The target is an HNH endonuclease from the Bacillus cereus group, possibly a single domain of it.

Target sequence: MQKLATLLENNQIDVKEFELLLTQTLLLTLFEKICTDFKGDPSKKTKFLNTIRANNNEPIVIKNYCYKHYNVSLDLEYATLLYTWILCFFRKKPSRLTYPIEVKEQLLKQQKYSCKCCNEKISIANSHLDHIIPWTYVGDELANNLEMLCTDCNSSKNKSISYLLLNCIMRKKEAYIA

Starting minibinder sequence: DDDEEAKKLLAELLDALAEAAEKPFSKDSFEALYNFMKKFLDALSDGDDDDDDDAIEELQEAVQELRESAQ

Structure prediction before any mutation:
Amino acid sequence: MQKLATLLENNQIDVKEFELLLTQTLLLTLFEKICTDFKGDPSKKTKFLNTIRANNNEPIVIKNYCYKHYNVSLDLEYATLLYTWILCFFRKKPSRLTYPIEVKEQLLKQQKYSCKCCNEKISIANSHLDHIIPWTYVGDELANNLEMLCTDCNSSKNKSISYLLLNCIMRKKEAYIA
Amino acid sequence: DDDEEAKKLLAELLDALAEAAEKPFSKDSFEALYNFMKKFLDALSDGDDDDDDDAIEELQEAVQELRESAQ
Repeated sequence: MQKLATLLENNQIDVKEFELLLTQTLLLTLFEKICTDFKGDPSKKTKFLNTIRANNNEPIVIKNYCYKHYNVSLDLEYATLLYTWILCFFRKKPSRLTYPIEVKEQLLKQQKYSCKCCNEKISIANSHLDHIIPWTYVGDELANNLEMLCTDCNSSKNKSISYLLLNCIMRKKEAYIA
Repeated sequence: DDDEEAKKLLAELLDALAEAAEKPFSKDSFEALYNFMKKFLDALSDGDDDDDDDAIEELQEAVQELRESAQ
């Protein structure tokens, strides 16, 4: 849609960034629900692992699981991403990695020295490295799962995936409406 | 003007998305969010200017469905 894309760009909203926000909201919300369901019922974890083995460890298992349990037919691309996250969730987590300052500086450059959540200006001195999908779920195994946040957003992130998504959505609304 | 209506739609869209993200998971809210996301992404990929009003109307309907699911 030319009109919608133009509206977003005229209000300094990056179209790709907004698409990512929508996709992240959908997949992270579902991922959190699935992980919670597995924690709340360990027999579901066992049945799921057996289903994975019976289907040659294919991502189609996640697509079928979501259809059966949530009545949602995910595109295979999204099911593949979710499958990767869930496998990371099942693995035993080693010690959390410590990232050198060069990695943090690369992230800051990529983010134009702005908080990934609220867009406030940040520097190496007043920013915090954050796992987009929390470390407790996926450890350090995913590529491109790191971002830099300001202190306030980093403190808020520790509450839940849903809370971080809400903050990002409200900040985009403020940028658009202001 | 048409730009003001589009801005109102985007504001309502972001409000509905925030409401959905704030609430505990439910099947209906997830399905509404997924359907909304698919319509939104389709609308962004459609380059036909003659159908912009139809795409906006479809998004308005999807926003309403998303808000109703969050009740």

Every structure and binding outcome here is a computed prediction, with no experimental measurement behind it.

Q: Would the S45I variant be predicted to bind the target better or worse than the starting design?

A: Worse. The binder's Ser45 sits in a loop and makes no steady contact with the target. With isoleucine there, the complex cannot be modelled reliably. A branched, hydrophobic side chain may suit the loop less well than serine, but no lost contact explains the result. The starting design remains the current lead.

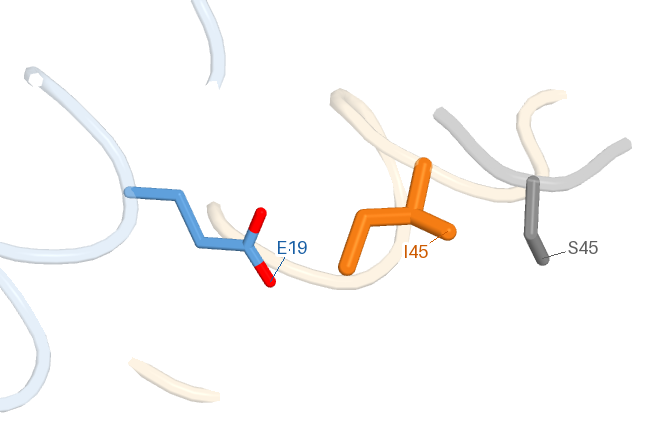
S45I beside the target's Glu19, with the old side chain in gray, the new one in orange and target residues in blue. The close-ups each come from a single predicted structure, whose polar contacts are dashed; the description keeps to bonds found in a majority of the models.

Q: True or false: the K27H+L44F variant would outperform the current lead in predicted binding.

A: False, it would underperform by a wide margin. Both positions are in the binder's second helix, where Lys27 lies against the target's Tyr70 and Asn71, and Leu44 nestles among its Leu4, Ala5, Val15 and Glu19. The variant has no dependable docking position. Histidine may lack lysine's reach, or phenylalanine may crowd leucine's niche, but this trial cannot separate the two. Neither is kept.

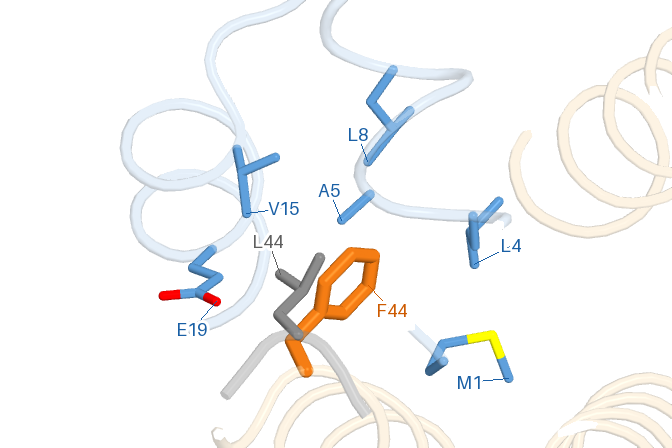
L44F among the target's Leu4, Ala5, Leu8, Val15 and Glu19.

Q: Does K7E make the modelled binder–target association less stable?

A: Yes, association becomes less stable. Lys7, in the binder's first helix, rests against the target's Tyr176 and also forms a backbone hydrogen bond with it. Glutamate shortens the side chain and reverses its charge, either of which could upset that arrangement, though the variant's placement is too uncertain to tell. Lys7 stays.

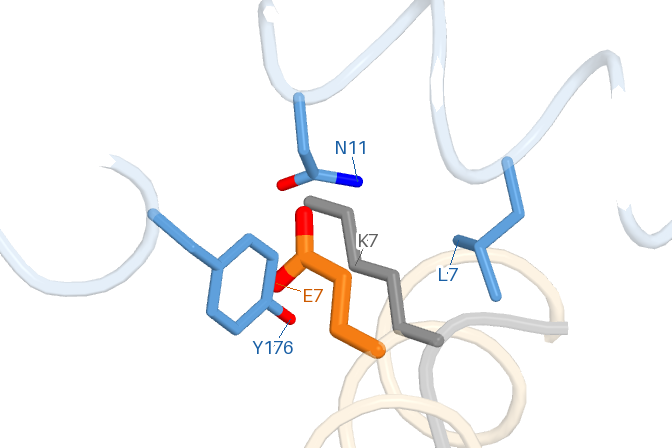
K7E with the target's Leu7, Asn11 and Tyr176.

Q: Would you expect I56N to destabilise the binder–target complex?

A: Yes, the complex is likely destabilised. Ile56, in the binder's third helix, touches the target's Met1, and the asparagine variant yields no trustworthy bound structure. A polar amide is probably a poor replacement in this hydrophobic contact, and asparagine is also less comfortable in a helix. The current lead is unchanged.

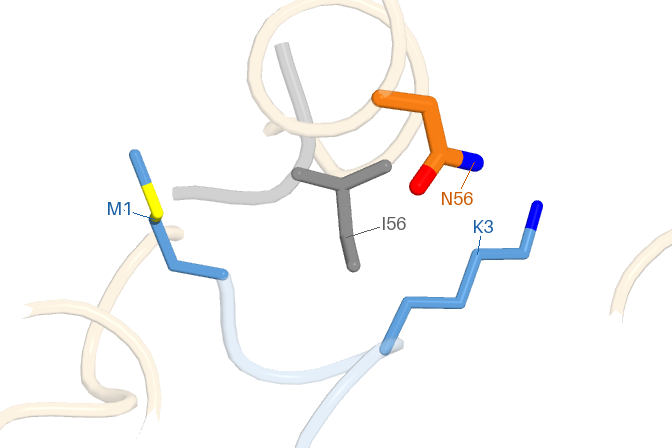
I56N near the target's Met1 and Lys3.

Q: Is the M37R variant predicted to bind better or worse than the current lead?

A: Far better. Met37, in the binder's second helix, contacts the target's Leu22, Leu26 and Tyr78. Arginine gives up the latter two but stays against Leu22, adding a salt bridge to the target's Glu19 and a hydrogen bond to its Thr23. It seems well matched to this mixed surface, with a hydrocarbon stem for the leucine and a charged tip for the polar neighbours. Nearby, the binder's Phe30 trades the target's Val72 for Lys33 and Tyr70. M37R is carried forward into the new current lead.

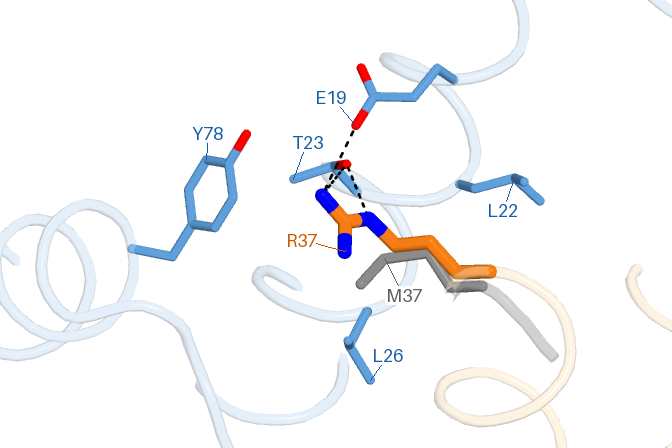
M37R with the target's Glu19, Leu22, Thr23, Leu26 and Tyr78.

Q: True or false: adding E22R would improve on the current lead's predicted binding.

A: False, it would fall far short. In the current lead, Glu22 of the binder's first helix has no steady target contact. Arginine reaches the target's Leu166, but the binder's Phe25 slips from the target's Thr29 to Leu30, and binder Lys27 loses target Tyr70. The charge reversal may disturb how this end of the binder sits, although the contacts hardly account for so large a drop. Glu22 stays.

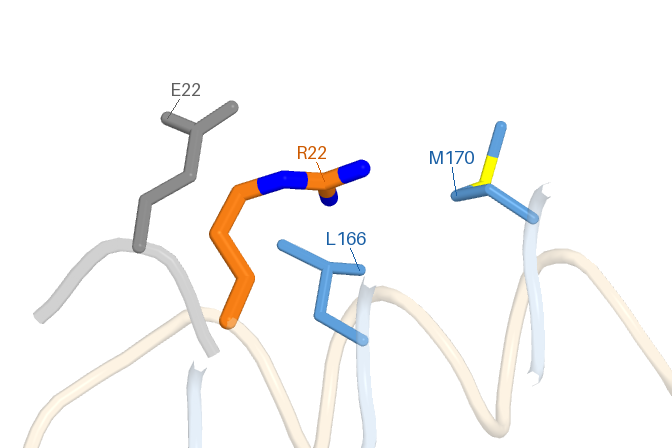
E22R beside the target's Leu166 and Met170.

Q: Does A21L make the predicted association less stable?

A: No, association becomes more stable. Ala21, in the binder's first helix, touches only the target's Leu166. Leucine holds that contact and extends to Ser162 and Leu165. The likely reason for the gain is that it covers a largely hydrophobic patch that alanine is too small to fill. A21L joins M37R in the current lead.

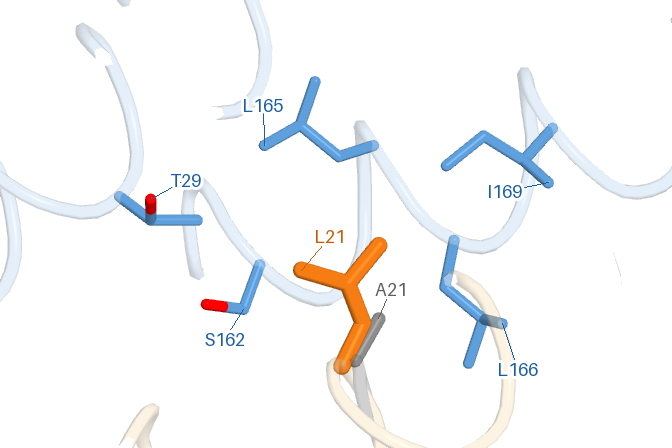
A21L with the target's Thr29, Ser162, Leu165, Leu166 and Ile169.

Q: Would you expect L33N to destabilise the complex?

A: Yes, the complex is likely destabilised, and severely. Leu33, in the binder's second helix, lies against the target's Thr25 and Leu26, whereas asparagine keeps only Leu26. Surrounding contacts reshuffle, with the binder's Leu17 and Leu21 picking up Thr25 while its Phe30 loses the target's Thr29. Burying an amide with no evident hydrogen-bond partner is probably costly. Leu33 is retained.

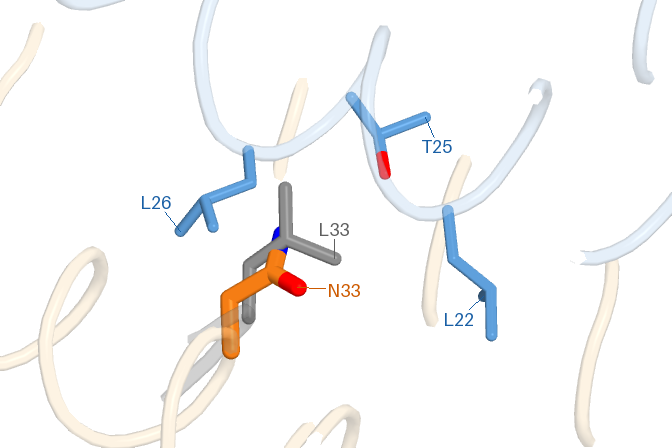
L33N against the target's Leu22, Thr25 and Leu26.

Q: Would the A6N variant be expected to bind better or worse than the current lead?

A: Neither; about the same. Ala6, early in the binder's first helix, touches the target's Leu7, and asparagine does likewise. A few extra contacts appear farther along the helix without changing the outcome. This spot appears to tolerate a small polar side chain, and the substitution is not adopted.

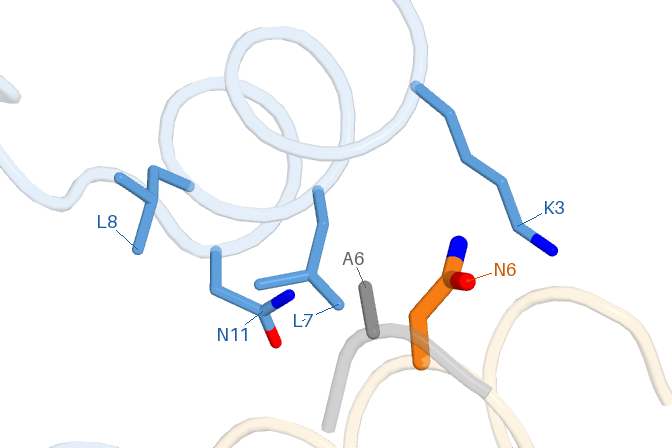
A6N near the target's Lys3, Leu7, Leu8 and Asn11.

Q: True or false: the D15N+F25Y variant would beat the current lead in predicted binding.

A: False, it would underperform. Asp15, in the binder's first helix, forms a salt bridge with the target's Lys173, which neutral asparagine reduces to a hydrogen bond. In the binder loop that follows, tyrosine keeps Phe25's contact with the target's Thr29 and adds Ser162. Losing the charge pair is a plausible cause, but neither substitution is tested alone. Both are dropped.

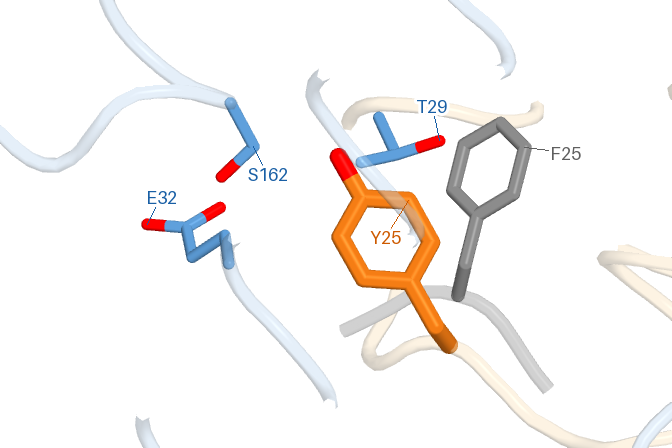
F25Y with the target's Thr29, Glu32 and Ser162.

Q: Does F30W make the computed association less stable?

A: No, stability is about the same. Phe30, in the binder's second helix, sits among the target's Thr29, Leu30, Lys33 and Tyr70. Tryptophan preserves these contacts and adds a hydrogen bond to Thr29. The site evidently has room for a larger ring, but the bond brings no clear benefit. The current lead keeps Phe30.

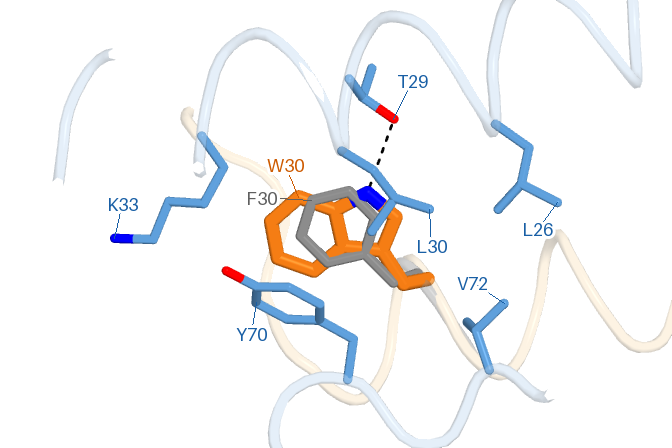
F30W among the target's Leu26, Thr29, Leu30, Lys33, Tyr70 and Val72.

Q: Would you expect L41F to destabilise the complex?

A: No, complex stability likely stays the same. Leu41, in the binder's second helix, leans on the target's Glu19, and phenylalanine finds no further partner. A few contacts are gained elsewhere, but the ring itself seems to have little hydrophobic surface to exploit. Leu41 stays.

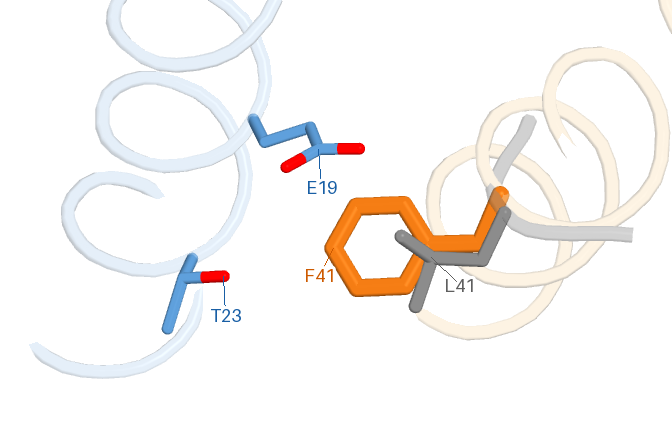
L41F beside the target's Glu19 and Thr23.

Q: Would the F30V variant be predicted to bind better or worse than the current lead?

A: Worse. Valine at binder position 30 still touches the target's Leu30 and Lys33 but loses phenylalanine's contacts with Thr29 and Tyr70. Given that tryptophan ties with phenylalanine, the site seems to need a side chain broad enough to span it. The current lead stands.

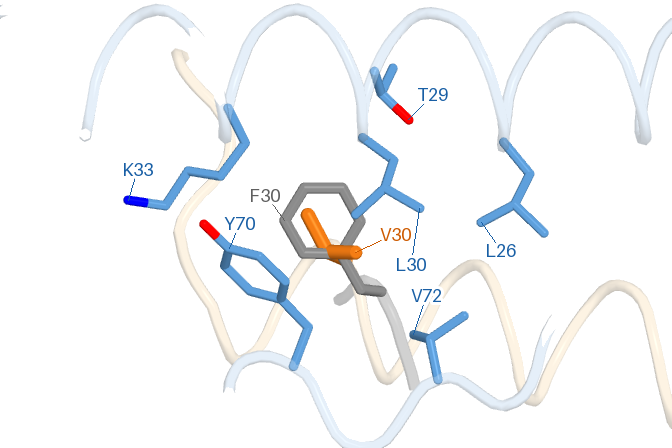
F30V among the target's Leu26, Thr29, Leu30, Lys33, Tyr70 and Val72.

Q: True or false: the L10K+L13T variant would outperform the current lead in predicted binding.

A: True, it would outperform it. Both positions are in the binder's first helix. Lysine keeps Leu10's contacts with the target's Ile13, Phe18 and Tyr176, losing Ile177, while threonine touches Phe18 just as Leu13 does. Elsewhere, binder Lys7 regains its backbone hydrogen bond with Tyr176, and binder Ala6 and Leu14 reach the target's Asn11 and Lys172, respectively. The helix may settle into a better position, though neither substitution can be credited alone. Both enter the current lead.

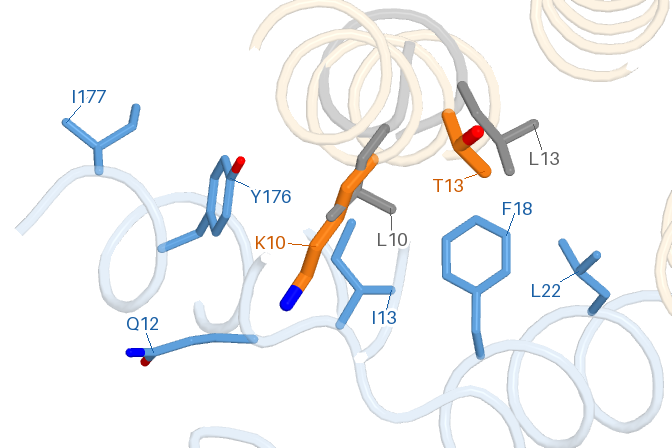
L10K+L13T with the target's Gln12, Ile13, Phe18, Leu22, Tyr176 and Ile177.

Q: Does F36P make the modelled association less stable?

A: Yes, association becomes much less stable. Phe36, midway along the binder's second helix, presses against the target's Phe18 and Leu22. With proline, no convincing bound arrangement emerges. Proline removes the aromatic ring and cannot donate a helical backbone hydrogen bond, so it may damage both the contact and the helix supporting it. The substitution is discarded.

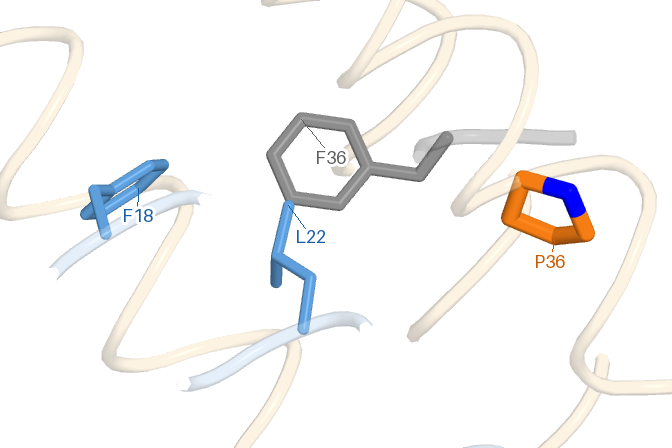
F36P, laid onto the earlier design's pose, with the target's Phe18 and Leu22.

The best design overall carries L10K+L13T+A21L+M37R. It is predicted to bind far better than the starting design, with a confidently modelled interface.

Final sequence: DDDEEAKKLKAETLDALAEALEKPFSKDSFEALYNFRKKFLDALSDGDDDDDDDAIEELQEAVQELRESAQ

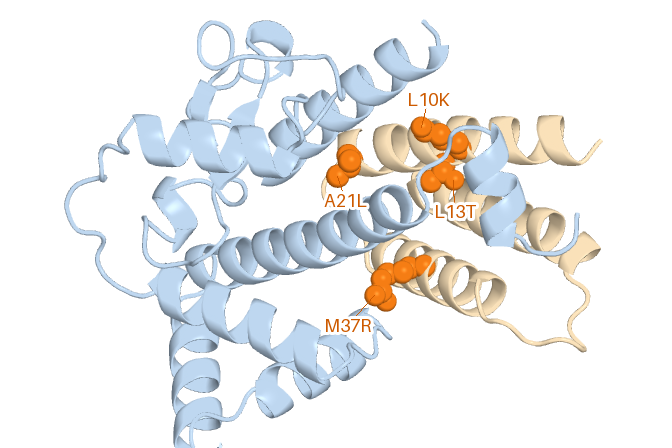
The whole final complex, with the target in pale blue, the binder in pale orange and side chains that differ from the start as orange spheres.

For this target, the predictions favor a hydrophobic face built mainly from the binder's first two helices. Binder position 21 benefits from leucine against the target's Leu165 and Leu166, and position 30 wants a large aromatic ring reaching its Thr29 and Tyr70. The binder's Leu33 and Phe36 cover the target's Leu26, Phe18 and Leu22, while binder Leu44 and Ile56 meet the target's N-terminal helix.

Polar side chains are favored in specific places. Arginine at binder position 37 gives the standout predicted gain, and in the final model it retains the target's Leu22 and the hydrogen bond to Thr23, though not the Glu19 salt bridge. The binder's Lys10 and Thr13 are favored as a pair beside the target's Phe18. Binder Lys7 is worth keeping by the target's Tyr176, as, more tentatively, is binder Asp15 opposite its Lys173.

The predictions argue against asparagine at binder positions 33 and 56, valine at 30, proline at 36, isoleucine at 45 and charge reversals at 7 and 22, as well as the pairs K27H+L44F and D15N+F25Y. Extra bulk at 6, 30 or 41 is tolerated in the forms tried, but brings no predicted gain.